Antibody Fv variants against the tellurite resistance protein TerB

A glutamate on one of the target's helices stood out at this site, a charged side chain set among alanine, valine and isoleucine. In the starting model, a heavy-chain arginine bridged it and a second glutamate. The target was the tellurite resistance protein TerB from Planctomycetota, and the binder was an antibody Fv. All structures and binding outcomes here were predicted by computation, and none was measured.

Target sequence: MPHLKQLKSELLSDGVISPNEVARIRRHIEQDGALDFDDVAFLVELIGEAGEVCPEFDELFLPLMRHVLLKDGKIDLDEQAILVEMLIAGGSIRPSELKLLRDLQIEATETTPGFEKLCQTLDAIPAR

Starting Fv: VH: QVQLVQSGAEVKKPGASVKVSCKGSGYTNTGDKYHWVRQAPGQRLEWIGEIRIFSGIARYNQKFKGRVTLTVDISASTAYMELSSLRSEDTAVYYCAREFYTEFYLAIWGQGTLVTVSS VL: DVVMTQSPLSLPVTPGEPASISCRSSQSLLAPLLLLFLNWYLQKPGQSPQLLIYGASNRASGVPDRFSGSGSGTDFTLKISRVEAEDVGVYYCMQLLQIPSTFGQGTKVEIK

Backbone model:
């Protein structure tokens, strides 16, 4: 996946993900044709390395996460793992990430004990 | 099923580079990560960095900024760590370790590679 | 960087007696998550580290039930209910929550 590595480097040159850079990311993902785990993993890695993201990033990211993670209506170990990686990526937990987890908990037809424990653990974390 | 076999010990002079290999076996799940950890004589374990096999994207301990490069050859099931501009304080045993996807711990460790940097 | 602080650093034990090792994290903002990423390793003399406990309290495959882990927030404990000769080595706690991942100083367990 050398092109993903190159794209990430170009997007993070100033440590901020701008609306223009979100538009570039959207075009790249749409060119791949399918919304999948790789797209989500790429965006999670960007959160971890960016100093700051913009609201437009969440407008792309959150619907994509929801779509990919609820494709079969279930939160299995794979979905649990990428949610965990999202939460630890930025060094703090964003309110939009907490909302996503609560929405997934409500909407999923089936979850793991680990996902439920994660949600319980996060109930103790103040919103920022 | 995964066993990690590292390349042999190396002796280097200050300013040189070293590239350590870590070969896995019997496993091809690309969601996993390789981690690199070192241990200088008498010291604690020190994390160097990680690389996700699928993406080839690495994250590094900033202590090694600009001197470490992690790579993976998926077809050969082999991870590499290259450390440049070697100093005497880089003398250590270098370990690779595998984190299986979803599991968030270093499950399997290589045997270690002693790198000695002396003038 | 998240600092992991172990106590004690040296732990001579009599075979058959219990042992206890503590690990404290400097992380505060994500501390509720640390219990998911706090791991314990044993490095026996002349060997690579081996996983002992993951997620603060889960024994790795093949680890005897005399080993147990506990803790939450920033404070974690590894206990050996009855120390055996094969348990000698250096025990490390590790956090995989924030980059760089970090290890404690190590606790050297020896038979006295």
């Amino acid at each position: 996946m050398p092109h993903l590595k190159q794209l990430k480097s170009e997007l993070l040159s100033d440590g901020v993900i701008s609306p223009n850079e979100v538009a570039r990311i959207r075009r790249h993902i749409e060119q791949d044709g399918a919304l999948d785990f790789d797209d989500v993993a790429f965006l999670v890695e960007l959160i971890g390395e960016a100093g700051e993201v913009c609201p437009e990033f969440d407008e792309l990211f959150l619907p994509l996460m929801r779509h990919v993670l609820l494709k079969d209506g279930k939160i299995d170990l794979d979905e649990q793992a990428i949610l965990v990686e999202m939460l630890i990526a930025g060094g703090s937990i964003r309110p939009s990430e907490l909302k996503l987890l609560r929405d997934l908990q409500i909407e999923a037809t089936e979850t793991t004990p680990g996902f439920e424990k994660l949600c319980q653990t996060l109930d103790a974390i103040p919103a920022r | 099923q995964v066993q990690l076999v590292q390349s042999g010990a190396e002796v280097k002079k200050p300013g040189a580079s070293v590239k350590v290999s870590c070969k896995g076996s019997g496993y091809t799940n690309t969601g996993d990560k390789y981690h690199w950890v070192r241990q200088a004589p008498g010291q604690r374990l020190e994390w160097i960095g990680e690389i996700r096999i699928f993406s080839g994207i690495a994250r590094y301990n900033q202590k090694f900024k600009g001197r470490v490069t992690l790579t993976v050859d998926i077809s050969a099931s082999t991870a590499y760590m290259e450390l440049s501009s070697l100093r005497s304080e880089d003398t250590a045993v270098y370990y690779c370790a595998r984190e299986f996807y979803t599991e968030f711990y270093l499950a399997i460790w290589g045997q270690g590679t002693l790198v000695t940097v002396s003038s | 960087d998240v600092v992991m602080t172990q106590s004690p650093l040296s732990l001579p034990v009599t075979p058959g007696e219990p042992a206890s090792i503590s690990c404290r994290s400097s992380q505060s903002l994500l501390a509720p998550l640390l219990l998911l990423f706090l791991n314990w390793y044993l490095q026996k003399p002349g060997q690579s580290p081996q996983l002992l406990i993951y997620g603060a309290s889960n024994r790795a495959s093949g680890v005897p039930d005399r080993f147990s882990g506990s803790g939450s927030g920033t404070d974690f404990t590894l206990k050996i209910s009855r120390v055996e000769a094969e348990d000698v080595g250096v025990y490390y706690c590790m956090q995989l929550l924030q980059i760089p991942s970090t290890f404690g100083q190590g606790t050297k367990v020896e038979i006295k």

Binder residues carry H: or L: for the heavy or light chain, and target residues have no prefix. Numbering runs sequentially along each chain and follows no antibody scheme. A script chose the changes, and each mutant was built on and compared with the parent sequence, meaning the best design up to that point.

The first mutant combined L:P32T, L:L33N and L:L97Y. In CDR-L1, L:P32 had rested on I125 and L:L33 on I93 and L122, while L:L97 in CDR-L3 had touched I88. Given these changes, predicted binding dropped sharply. The Fv could no longer be placed reliably on the target. Adding polar groups against aliphatic side chains was a plausible cause, though no single change could be blamed.

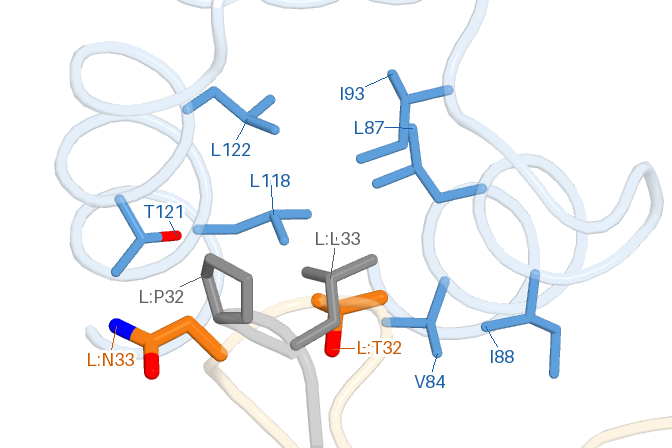
L:L33N and L:P32T near I88, I93, L118 and L122, with old side chains in gray, new ones in orange and target residues in blue. These views use one predicted model apiece and draw its polar contacts as dashes; the description keeps to bonds found in a majority of the models.

The next mutant carried H:R52H, H:F54K and H:F104N. In CDR-H2, H:R52 had formed salt bridges with E45 and E85, and H:F54 had leaned on D38. H:F104 in CDR-H3 had covered A81, V84 and E85. With these changes, the Fv was expected to bind far worse. No dependable complex emerged. The set removed both a charge suited to the glutamates and a ring suited to the helix face, and either loss may have mattered.

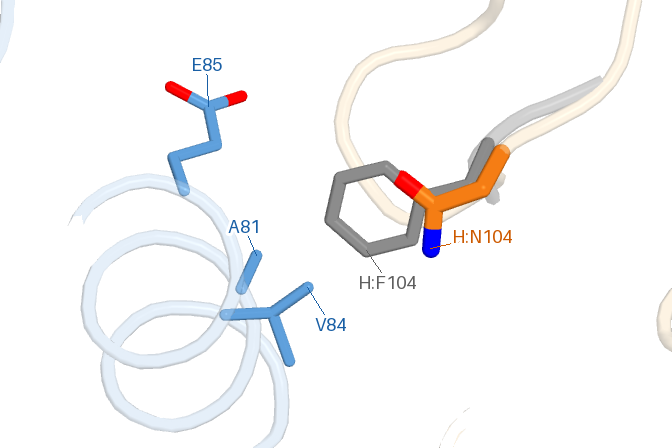
H:F104N laid onto the parent's pose, beside A81, V84 and E85.

L:L33V alone shortened the leucine that had reached I93 and L122. For this mutant, computed affinity declined steeply, and its position on the target was uncertain. Valine is still hydrophobic but branches closer to the backbone, so the site probably needed leucine's reach or shape as well as its nonpolar character.

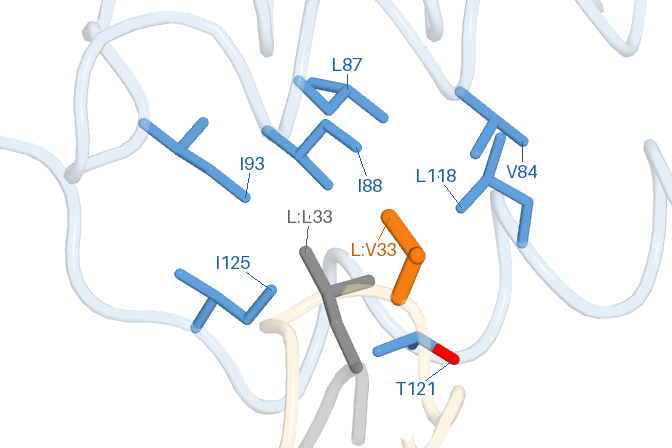
L:L33V among V84, L87, I88, I93 and L118.

L:L33Y put an aromatic ring in place of the same leucine, next to I93 and L122. In silico, the change lowered affinity, and the starting design remained the parent sequence. The model gave no trustworthy contacts for the tyrosine. The penalty was milder than with valine, but the two results together suggested a surface that fitted leucine better than a smaller or a bulkier side chain.

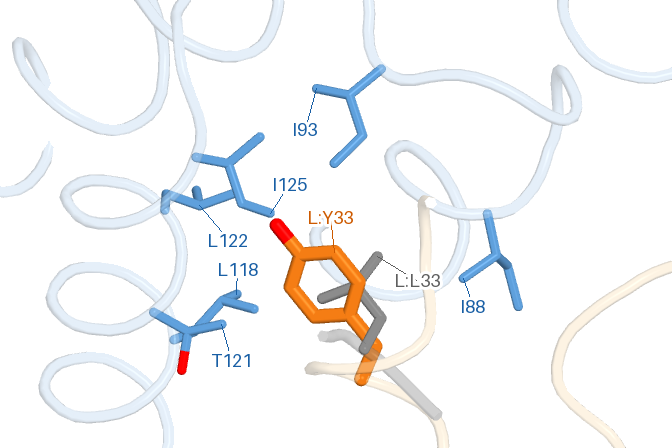
L:L33Y with I88, I93, L118, L122 and I125.

H:Y101F removed the hydroxyl from a CDR-H3 tyrosine that had lain against F37, D78 and A81 and hydrogen-bonded to the D78 backbone. Modelled binding rose, and this mutant became the parent sequence. The phenylalanine kept its contact with D78 and A81, without the hydrogen bond or the F37 contact. The hydroxyl's bond may not have repaid the cost of taking a polar group out of water.

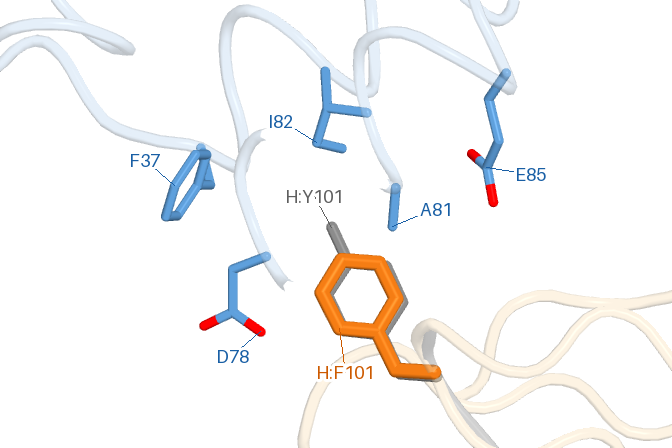
H:Y101F beside F37, D78, A81 and I82.

H:F54S, H:T102R and L:L36Y came together. H:F54 had grazed D38, H:T102 had sat against L77 and A81, and L:L36 had just reached L118. Given this set, the Fv was predicted to bind much worse. Its docking was unresolved. A long, charged arginine may have fitted poorly in the threonine's place, but its effect could not be separated from the others.

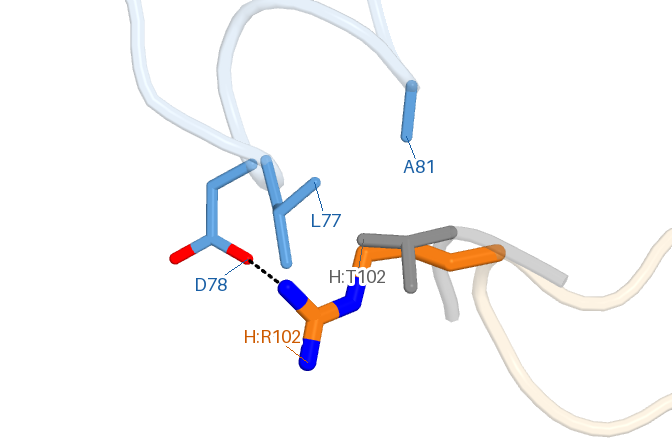
H:T102R near L77, D78 and A81.

Another mutant joined H:G31Y, H:F104Y and H:A107D. H:F104 had covered A81, V84 and E85, whereas H:G31 in CDR-H1 and H:A107 in CDR-H3 had made no lasting contact with the target. For this combination, predicted affinity declined greatly, and no credible bound arrangement was found. A hydroxyl pressed against the helix or a new charge at the base of CDR-H3 could have been responsible, but the mutant did not establish the effect of any one change.

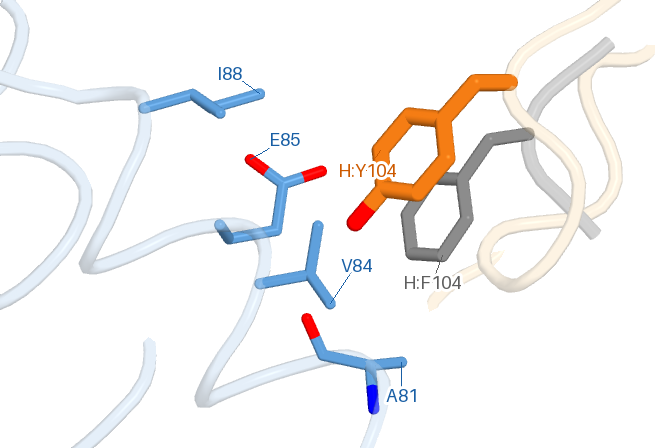
H:F104Y beside A81, V84, E85 and I88.

H:K33Y replaced a CDR-H1 lysine that formed a salt bridge with E85 in the parent sequence. In the calculation, it lowered affinity by a wide margin. The complex could not be modelled with confidence. Tyrosine cannot offset a carboxylate's charge, so the likely cost was the loss of a positive partner for E85, perhaps with added crowding.

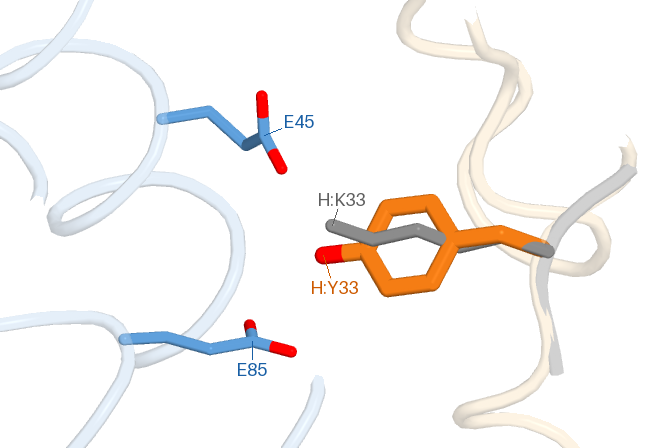
H:K33Y laid onto the parent's pose, with E45 and E85.

L:F37R exchanged the CDR-L1 phenylalanine that had rested on V84 and I88 for arginine. Computed binding dropped heavily, leaving no reliable picture of the new contacts. Valine and isoleucine side chains offer nothing to pair with a charge, which probably made this a poor place for arginine.

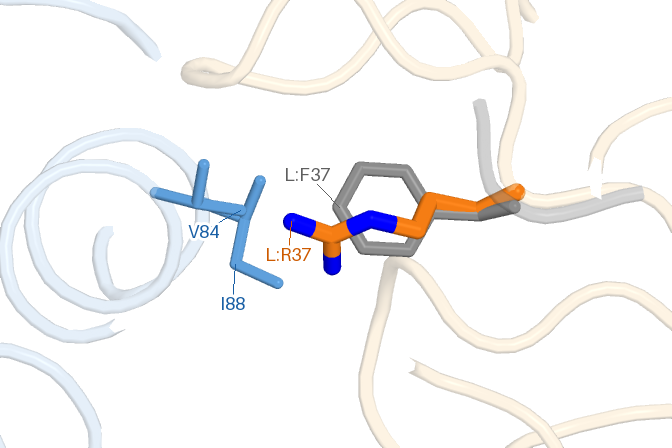
L:F37R laid onto the parent's pose, next to V84 and I88.

L:L35M altered a CDR-L1 leucine that had only brushed K117. With methionine there, the Fv was expected to bind far worse, and it had no well-defined placement on the target. The slight original contact did not explain so large an effect.

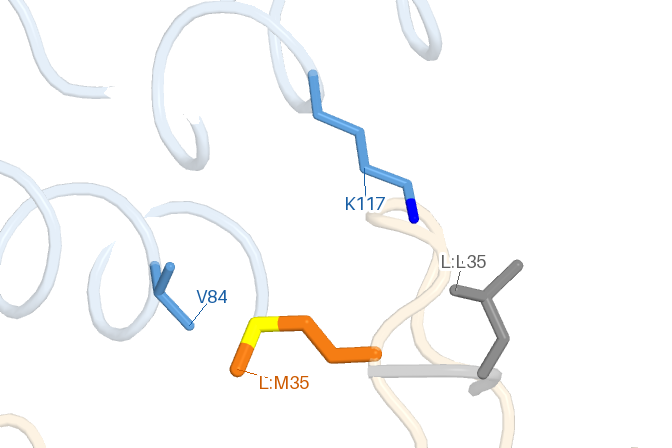
L:L35M with V84 and K117.

H:G31Y was then tried alone, at the glycine that had no stable contact with the target. For this mutant, modelled affinity improved greatly, and it became the parent sequence, with H:Y101F retained. The tyrosine lay against F37 and hydrogen-bonded to D38. H:F54 also gained contact with A41, and H:F101 with F37. The ring appeared to fill unused space and help its neighbours settle onto the helix. The earlier loss in the mutant containing H:G31Y therefore pointed to H:F104Y, H:A107D or the combination.

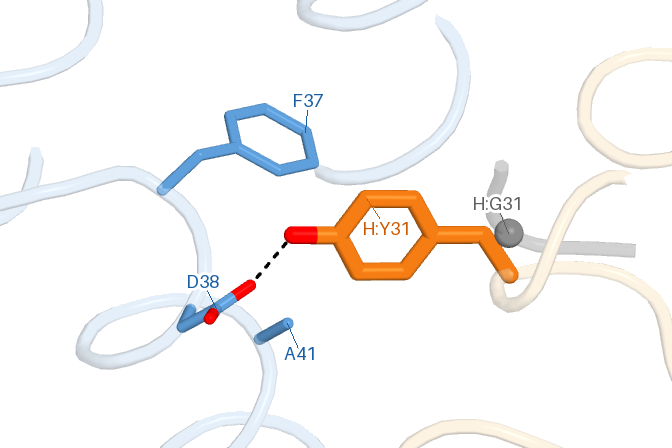
H:G31Y beside F37, D38 and A41.

H:R59Y changed a CDR-H2 arginine that had lain over G48 and hydrogen-bonded to its backbone. In silico, this lowered affinity severely. No convincing complex was obtained. Arginine's flexible chain can bring hydrogen-bond donors to an exposed backbone carbonyl, and a rigid tyrosine probably could not match that geometry.

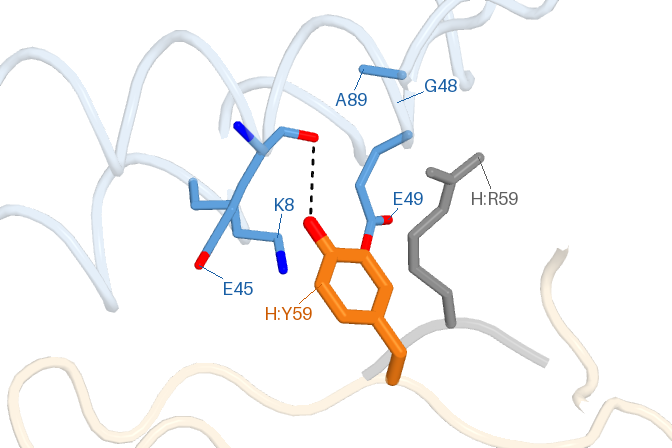
H:R59Y near E45, G48, E49 and A89.

H:R52K kept the positive charge of the arginine that had bridged E45 and E85. Predicted binding dropped sharply, and the Fv's orientation became uncertain. Charge alone seemed insufficient. Arginine's broad guanidinium group can span neighbouring carboxylates in a way that lysine's amine, or the shorter histidine tried earlier, would struggle to copy.

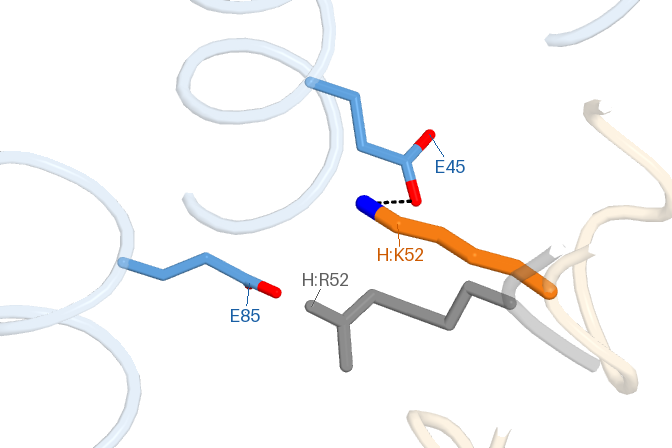
H:R52K with E45 and E85.

H:I53P placed proline at a CDR-H2 position with no persistent target contact. Given this change, the Fv was predicted to bind much worse, with no secure binding geometry. Contacts offered no explanation. Proline restricts the backbone, however, and may have distorted the loop that presented the adjacent H:R52 and H:F54.

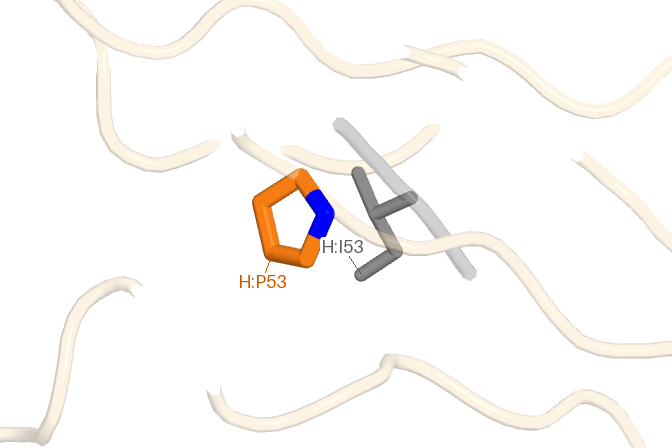
H:I53P, with no target residue close enough to be drawn.

H:S55N, L:L29I and L:P32V were made together. H:S55 had hydrogen-bonded to E45, L:L29 had skimmed I125, and L:P32 had rested on A124 and I125. For this mutant, computed affinity declined, and the changes were not kept. H:N55 retained the bond to E45 and made a backbone hydrogen bond with K5. L:I29 lightly touched G91 and S92, and L:V32 met I125 but not A124. Losing proline's packing or rigidity may have outweighed the new bond, although the changes were not tested separately.

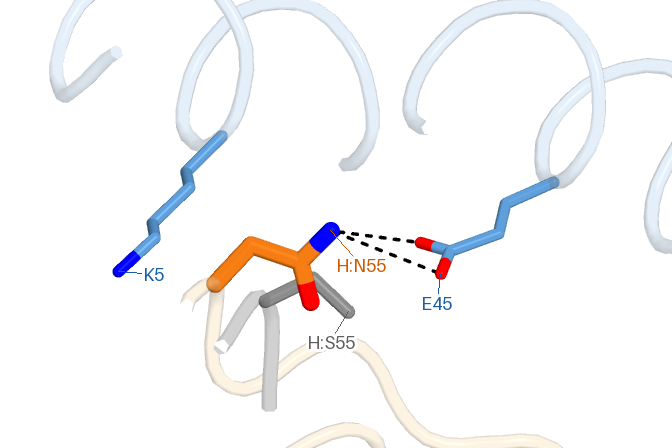
H:S55N near K5 and E45.

L:L29P, L:L35P and L:L97V followed. L:L29 had been in marginal contact with I125, as had L:L35 with K117 and T121, while L:L97 had sat against I88. In the calculation, the set raised affinity, and it was carried into the parent sequence. L:P29 settled on S92, L:P35 had no consistent contact, and L:V97 stayed on I88. Elsewhere, L:L30 gained I88, L:L33 gained I93 and H:I57 gained F42, while L:F37 lost I88. The prolines may have held CDR-L1 in a shape that presented its remaining leucines well, but the credit belonged to the set as a whole.

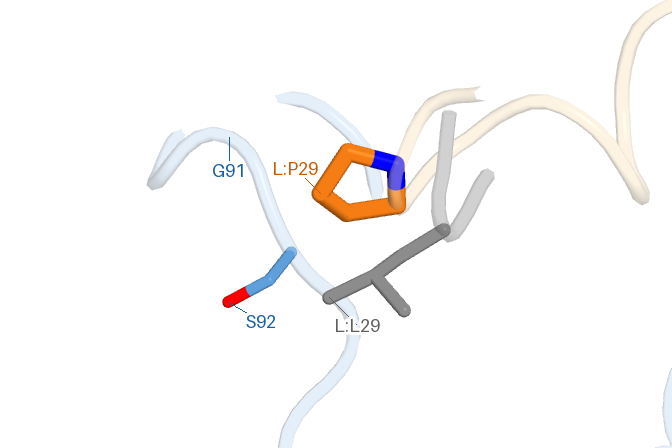
L:L29P beside G91 and S92.

A further mutant combined H:A107G, L:F37L and L:V97L. H:A107 had no regular target contact, L:F37 had touched V84, and L:V97 had touched I88. Predicted binding stayed about level, and the parent sequence was retained. H:G107 still did not engage the target, L:L37 lay against I88, and L:L97 only grazed it. H:R59 picked up E49 and L:L33 picked up L87. Against that, the backbone hydrogen bonds of H:S55 with K8 and H:R59 with A89 disappeared, as did the contact of L:L36 with K117. The gains and losses seemed to cancel.

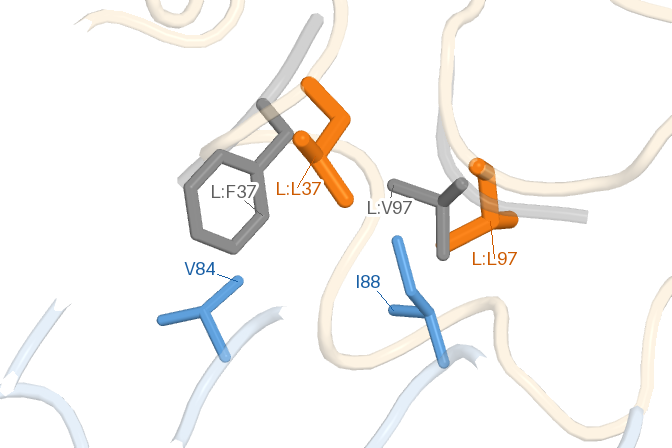
L:F37L and L:V97L with V84 and I88.

The best design overall carried H:G31Y, H:Y101F, L:L29P, L:L35P and L:L97V. It was predicted to bind far better than the starting Fv, and its interface was modelled with confidence.

Final Fv: VH: QVQLVQSGAEVKKPGASVKVSCKGSGYTNTYDKYHWVRQAPGQRLEWIGEIRIFSGIARYNQKFKGRVTLTVDISASTAYMELSSLRSEDTAVYYCAREFFTEFYLAIWGQGTLVTVSS VL: DVVMTQSPLSLPVTPGEPASISCRSSQSPLAPLLPLFLNWYLQKPGQSPQLLIYGASNRASGVPDRFSGSGSGTDFTLKISRVEAEDVGVYYCMQLVQIPSTFGQGTKVEIK

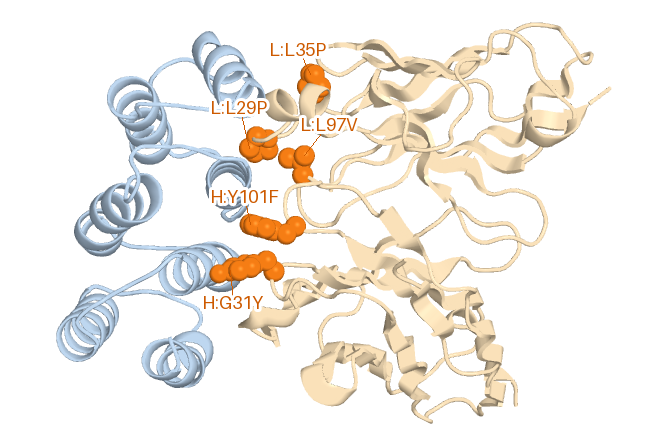
The whole final complex, with the target in pale blue, the binder in pale orange and the side chains that differ from the start as orange spheres.

At the acidic part of the site, the predictions favored positive side chains of a particular shape. Arginine at H:52 spanned E45 and E85, and lysine was no substitute. Lysine at H:33, which paired with E85 in an intermediate design, and arginine at H:59, which bonded to the backbones of G48 and A89, were each strongly preferred to tyrosine. H:S55 added a hydrogen bond to E45. H:E99 remained close to the like-charged E85, a possible liability that no mutant examined.

On the neighbouring helix faces, the models favored aromatic rings. Tyrosine at H:31 met F37, D38 and A41 and gave the largest predicted gain. Phenylalanine was preferred to tyrosine at H:101, against F37, D78 and A81. H:T102 and H:F104 covered the stretch from L77 to E85, though both were changed only in combinations.

For the light chain, the predictions favored nonpolar side chains over V84, I88, I93, L118 and I125. Leucine at L:33 had the clearest support, with L:L30, L:P32 and L:L36 packing nearby, and prolines at L:29 and L:35 were favored together with valine at L:97. Positions L:37 and L:97 tolerated a joint exchange for other hydrophobic residues. The predictions argued against arginine at L:37, a smaller or bulkier residue at L:33, and methionine at L:35 or proline at H:53, even though those two positions made little or no contact with the target.